# Fitting a minibinder to the strands of a virion structural protein

The surface this binder covers on its target, a virion structural protein, is made largely of beta strands. Their edges offer backbone hydrogen bonds, their side chains form hydrophobic patches, and acidic residues lie nearby. The 78-residue minibinder lays its first strand along one target strand and pairs its fifth with a stretch near the target's N-terminus.

Target sequence: MAAITNLLIEQGANFSSTITLFNDDDTVFNLTDYTAAGQIRKSYSSSSASATFSIAFSADRSAGQITLSLTPTQTAALEEGRYVYDIEVTSSDSVVTRVIQGTVTVSPNVTR

Starting binder: QLRRRHRRGRLRIIQDITFTNPNGNSYTLVLFFDANGDVEEDKTKYEYTNPADPNIEVYVYYDPDTMTAIIRVRRRRQ

None of these binders has been made or assayed; all structures and outcomes are computed. Each candidate carries one or more swaps in the parent, the best binder so far, and replaces it only after a predicted gain.

## The first strand and the loop leading into it

The first candidate, L11V, gives a predicted loss. Binder L11 sits in the loop just before the first strand, resting against target L21 and F29. With valine there, the binder cannot be placed reliably on the target. Valine is also hydrophobic, but it is shorter and branches closer to the backbone, so it may fail to reach this patch.

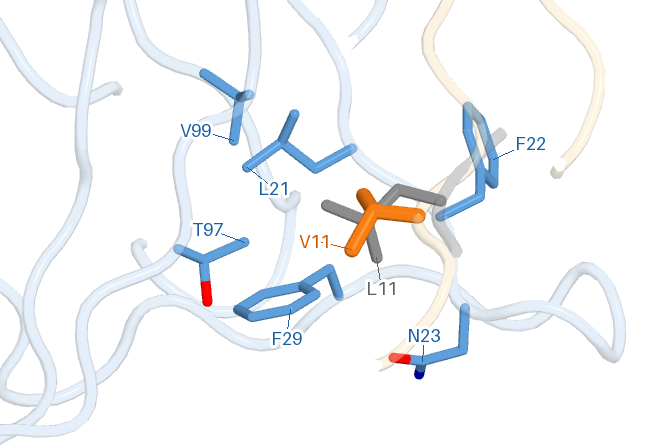
Binder swap L11V, with the old side chain in gray, the new one in orange, and target residues including L21, F22 and F29 in blue. Dashes in these pictures mark polar contacts in a single prediction; the text follows the consensus of the predictions, so the two can differ.

F19Q, toward the other end of the first strand, brings a large predicted gain. The phenylalanine lies against target I9 and F15. Glutamine keeps the F15 contact and trades the one with I9 for hydrogen bonds to the backbone of target L8 and E10. The likely lesson is that a hydrophobic-looking site can also hold backbone groups in need of a partner, which an amide can supply and a phenyl ring cannot. This candidate becomes the parent.

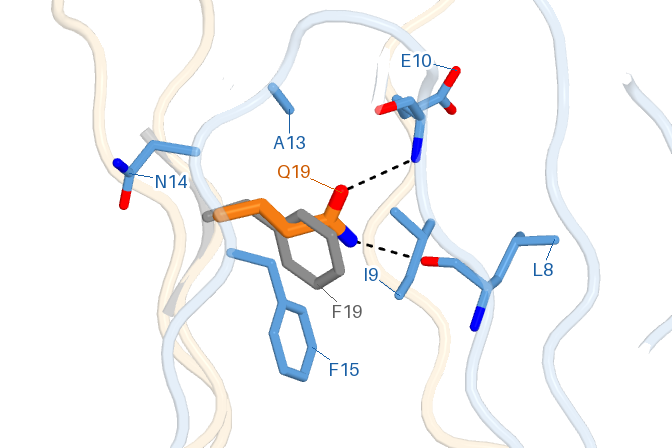
F19Q among target L8, I9, E10 and F15.

Combining Q19Y with A69V leaves the prediction about level. Tyrosine leans on target I9 and A13 and hydrogen bonds to E10, including its backbone. On the fifth strand, valine keeps the backbone pairing that alanine makes with target N6. Tyrosine's hydroxyl may stand in for the glutamine amide, though the accompanying swap makes that uncertain. The parent keeps Q19 and A69.

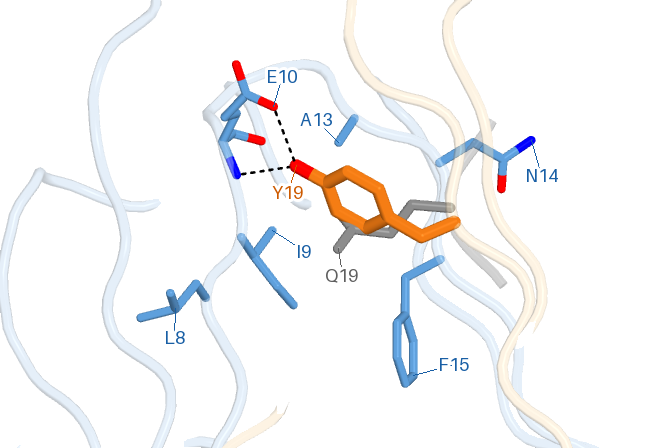
Q19Y beside target I9, E10, A13 and F15.

A large predicted loss follows from R4I, I14S and T68S together. Serine at binder position 14 preserves the backbone pairing with target T20 but gives up isoleucine's contact with F22. Serine at 68 only grazes target N6, where threonine sits snugly, and the new binder I4 just brushes target S94 and V96 from a previously unengaged position. Uncovering the F22 ring is a plausible cost, but no single swap can be blamed.

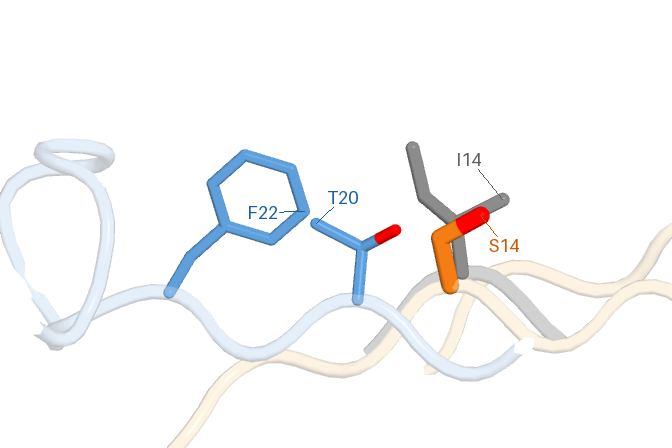
I14S next to target T20 and F22.

Q15Y, in the middle of the first strand, makes little predicted difference. Glutamine hydrogen bonds to target T5 and S17 and touches I100. Tyrosine lays its ring against those residues and I19, and finds a hydrogen bond with target Y85. One set of interactions seems to pay for the other, and Q15 stays.

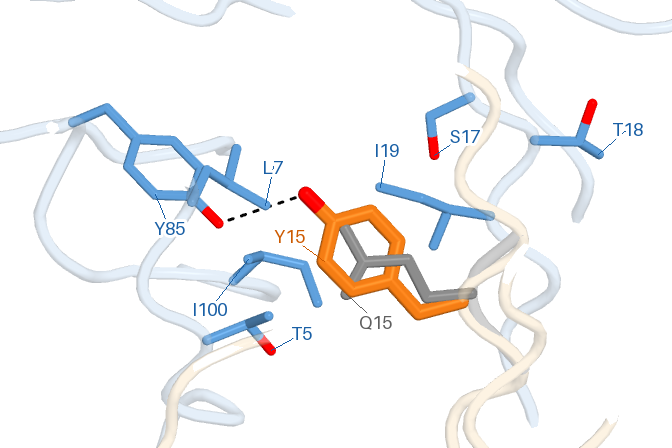
Q15Y surrounded by target T5, S17, I19, Y85 and I100.

Changing the same strand with R12L, I13Q and D16A produces a large predicted loss. In the parent, R12 pairs with the backbone of target F22 and forms a salt bridge to D26, while I13 nestles among target L21, V99 and I100. Now the leucine meets target A3 and I19, and the glutamine meets F22. Alanine at 16 retains the backbone bonds to target S17 and T18, so it appears to be the beginning of the strand that slips out of place.

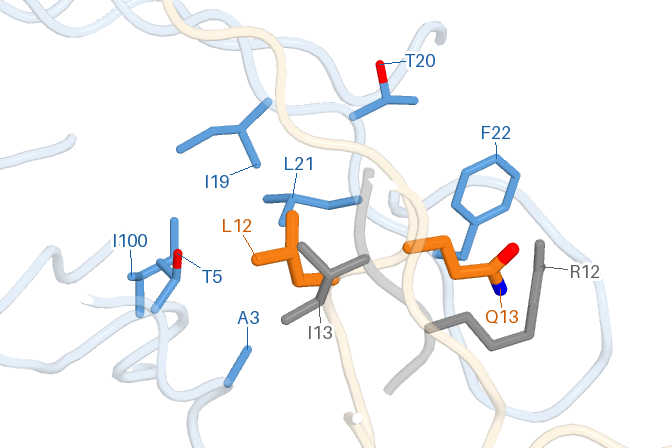
R12L and I13Q near target A3, I19, L21 and F22, with the old binder laid onto the new pose.

## The second strand and the ends of the first

F32Y is neutral in the prediction and is not kept. Neither ring at this second-strand position makes lasting contact with the target, so the added hydroxyl probably has nothing to offer the interface.

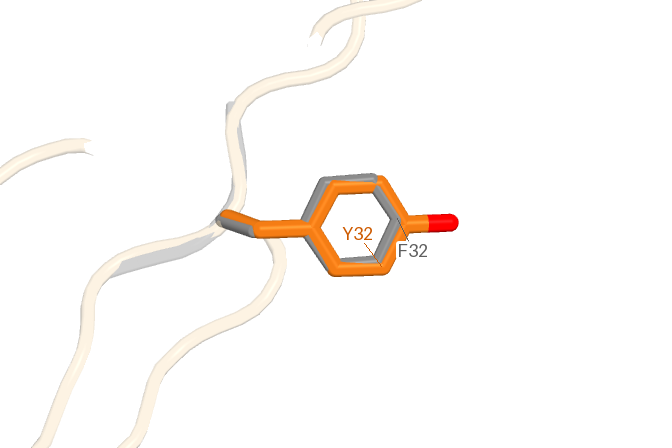
F32Y, with no target residue close enough to draw.

The candidate with Q19T, T20N and N23W shows a predicted loss. Threonine at 19 lacks glutamine's bonds to the backbone of target L8 and E10, along with its F15 contact. Asparagine at 20 no longer pairs with target N14, which both new residues merely skim. Binder position 23 stays unengaged. This end of the strand seems to loosen, perhaps partly because threonine is too short to reach where glutamine and tyrosine do.

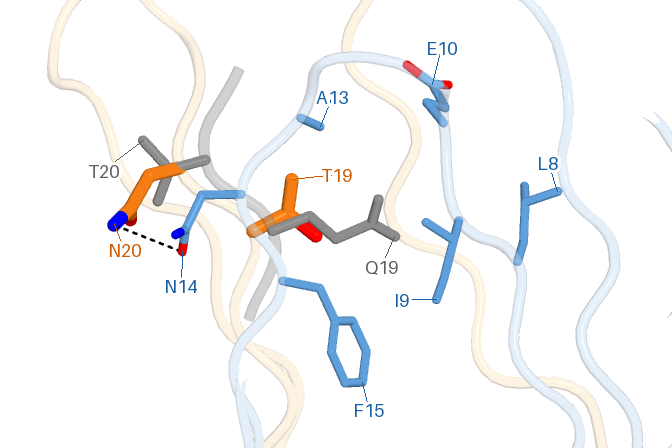
Q19T and T20N alongside target L8, E10, N14 and F15.

L11F with R72M comes out as a large predicted loss. Phenylalanine keeps leucine's contact with target F29 but leaves L21 for M1, T97 and V99. Its neighbors shift too: binder I13 loses target L21 and I100, and binder R10 loses its backbone pairing with target D24. Methionine at 72 drops arginine's faint contacts with target L8 and E10. Taken with L11V, this hints that position 11 needs leucine's shape as well as its hydrophobicity.

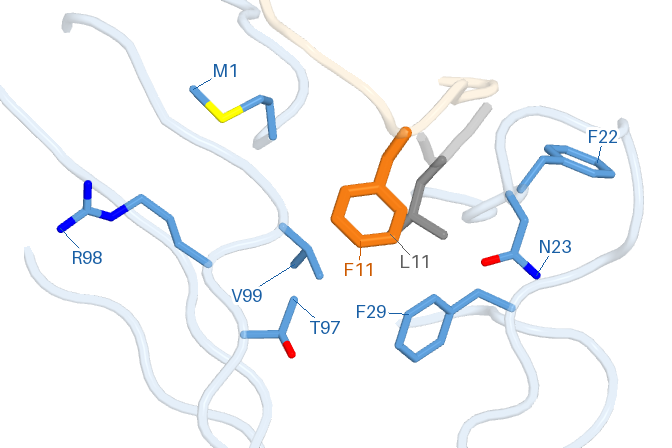
L11F amid target M1, F29, T97 and V99.

## The fifth strand alongside the first

A69K alone causes a large predicted loss. Alanine here pairs backbone to backbone with target N6, and with lysine the modelled complex has no dependable arrangement. Since valine was tolerated alongside Q19Y, the trouble may be fitting a long, charged side chain where the strands meet.

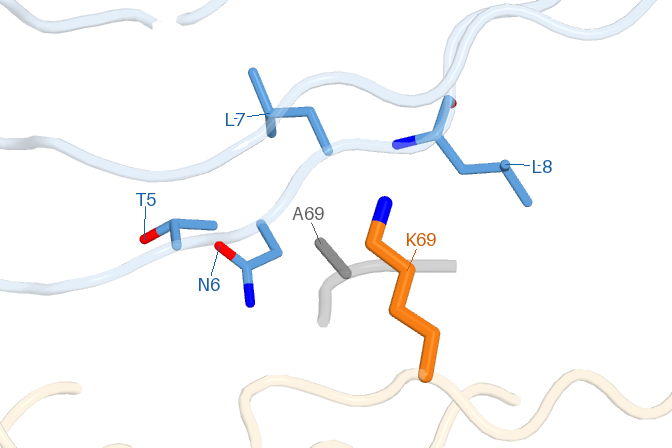
A69K laid onto the earlier design's pose, beside target T5, N6, L7 and L8.

For D16L, P22H and T66Q, the result is a large predicted loss. In the parent, D16 bonds through its backbone to target S17 and T18, T66 does so to target N6, and P22 grazes target G12. The candidate's position on the target is too uncertain for its contacts to show which swap does the damage.

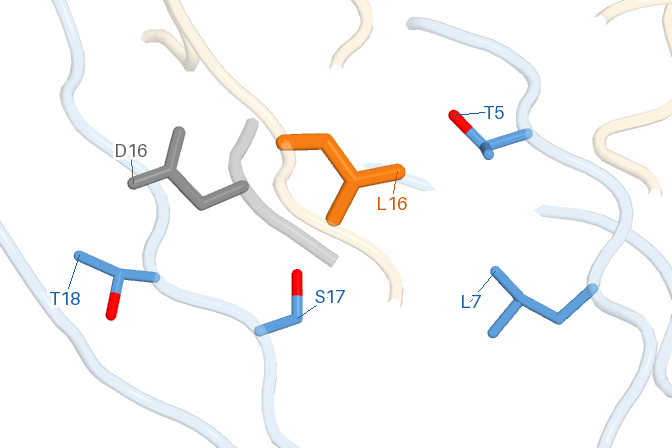
D16L laid onto the earlier design's pose, near target T5, L7, S17 and T18.

Pairing I13Y with T68S leads to a large predicted loss. Tyrosine still touches target L21 and V99, adds A3 and hydrogen bonds to the V99 backbone, but it loses I100. Serine again loosens the contact with target N6, and binder Q19 comes away from target F15. The ring may be too bulky for isoleucine's site, although T68S has now appeared in two poor candidates and could share the blame.

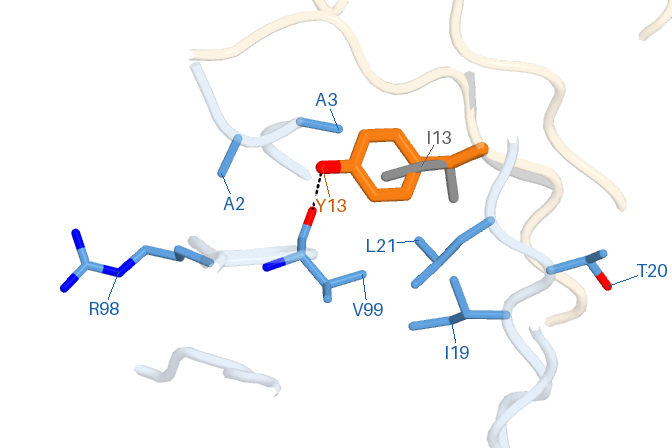
I13Y among target A3, I19, L21 and V99.

## The flanking loops and nearby strand positions

H6Y and N21D together earn a predicted gain and pass into the parent. Tyrosine settles against target V96, where histidine had no lasting contact. More of the binder's N-terminal loop engages too: R4 forms a salt bridge with target E88 and touches V96, and R5 bonds to the backbone of target D93. Aspartate at 21 loses only a glancing contact with target T111. Docking of the loop is an appealing explanation, but the swaps are not tested separately.

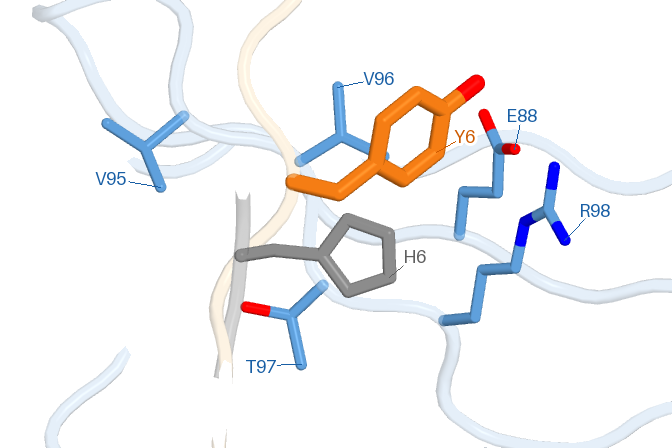
H6Y beside target E88, V95, V96 and R98.

The next candidate reverses one of those swaps with Y6H and adds Y27A and V73F, for a further predicted gain. Histidine now rests on target V96 as well, so that contact does not require tyrosine. Binder position 27 is away from the interface before and after. At 73, valine's backbone bond to target E10 gives way to light contact with E10 and V110. Elsewhere, binder I13 and Q15 regain contacts with target I100 that the previous step had lost. These changes do not clearly explain the gain. This is the new parent.

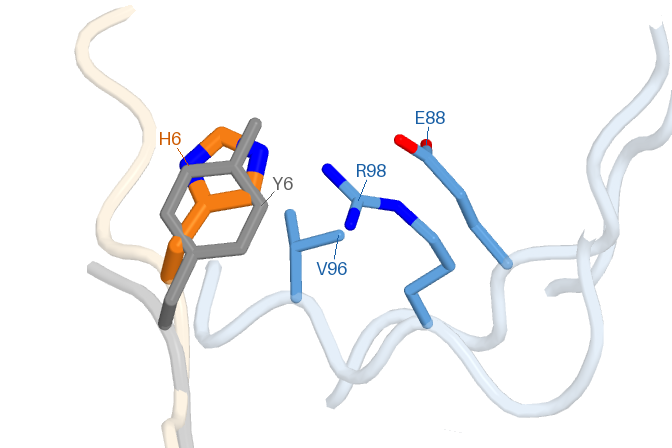
Y6H with target E88, V96 and R98.

With R3K and R74L, predicted binding holds steady, and the parent stands. Lysine, like arginine, only brushes target S94. Leucine on the fifth strand gives up a salt bridge to target E10 for a slight touch on V110, and binder D21 ends up near the like-charged E10. That bridge may be worth little, as is common when water competes for the charges.

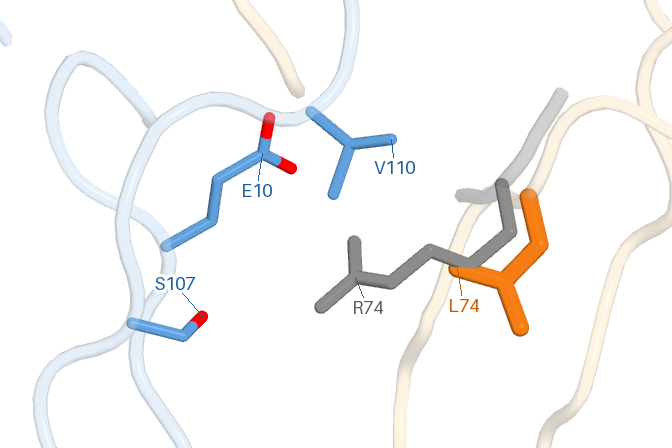
R74L near target E10, S107 and V110.

R5Q plus P22Q amounts to a predicted tie, so neither is carried forward. Binder position 5 loses its backbone pairing with target S94 and V96, and position 22 leaves target G12 for a faint contact with N109. The contacts do not explain why this costs so little.

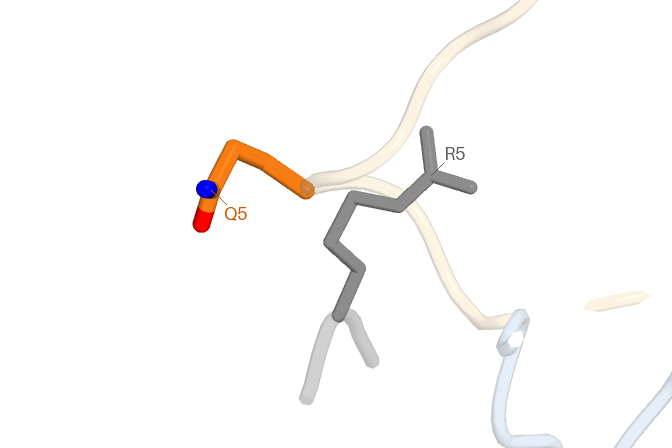
R5Q, with the old binder laid onto the new pose and no target residue near enough to draw.

Together, R12N, T18L and M67Y register a predicted loss. The three positions keep their backbone pairings with target F22, S16 and N6 respectively, and tyrosine covers target I4 as methionine does. The clearest change is at 12, where arginine's salt bridge and close fit with target D26 become hydrogen bonds to D26 and the N23 backbone. A neutral amide may be a poorer partner for that acid, though the other swaps could contribute.

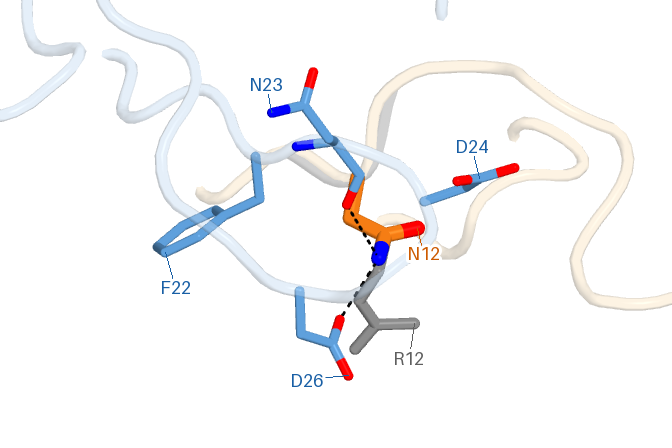
R12N facing target F22, N23, D24 and D26.

N23T leaves predicted binding essentially unchanged and is not adopted. This binder loop position has no persistent target contact with either side chain, and a new contact between binder R5 and target V95 brings no evident benefit.

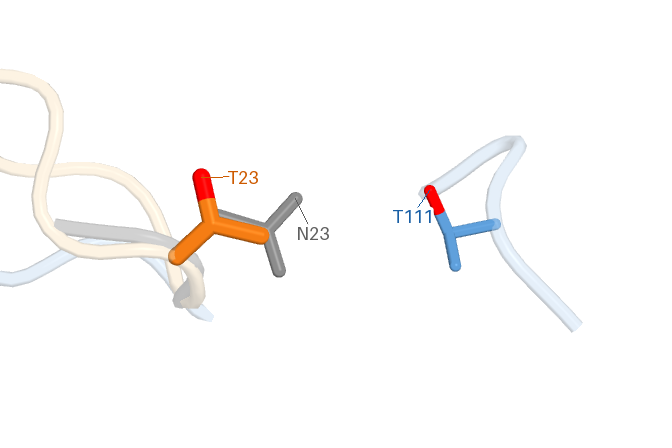
N23T with target T111.

## What this surface asks of a binder

The best design overall is the candidate made with Y6H, Y27A and V73F. It differs from the start by F19Q, N21D, Y27A and V73F, and shows a large predicted gain over it, with a confidently modelled interface.

Its sequence: QLRRRHRRGRLRIIQDITQTDPNGNSATLVLFFDANGDVEEDKTKYEYTNPADPNIEVYVYYDPDTMTAIIRFRRRRQ

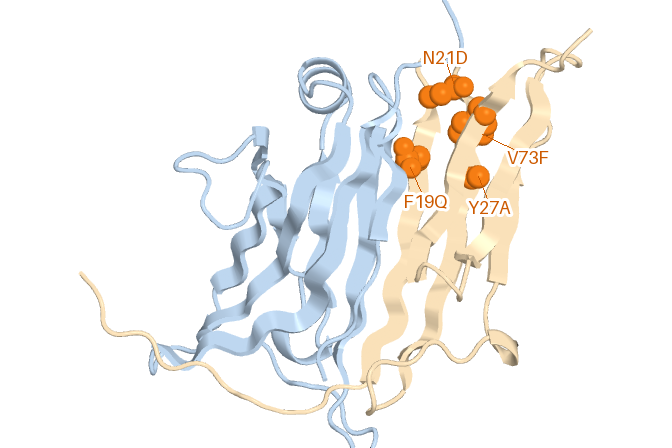
The whole final complex, with the target in pale blue, the binder in pale orange and side chains that differ from the start as orange spheres.

The predictions favor a binder built on backbone pairing: binder positions 12, 14, 16, 18 and 20 run along target F22, T20, T18, S16 and N14, while 67 and 69 hold target N6. The clearest side-chain preference is at binder position 19, for a polar group that reaches the backbone around target E10. Glutamine does this, and tyrosine appears able to.

Among hydrophobic contacts, the predictions favor leucine at 11, against target F29. On the less direct evidence of combined swaps, they also favor isoleucine at 13 among target L21, V99 and I100, isoleucine at 14 over F22, arginine at 12 opposite D26, and threonine at 68 against N6. Position 15 accepts glutamine or tyrosine, and 69 suits a small, uncharged residue. The N-terminal loop lies along target V96 in the best design, though binder positions 3 and 5 seem forgiving, as do 22, 23, 32 and 74.

The changes to avoid, by these predictions, are lysine at 69, a plain phenyl ring at 19, reshaping the hydrophobic side chains at 11, 13 and 14, and combinations that pull either end of the first strand from its partner.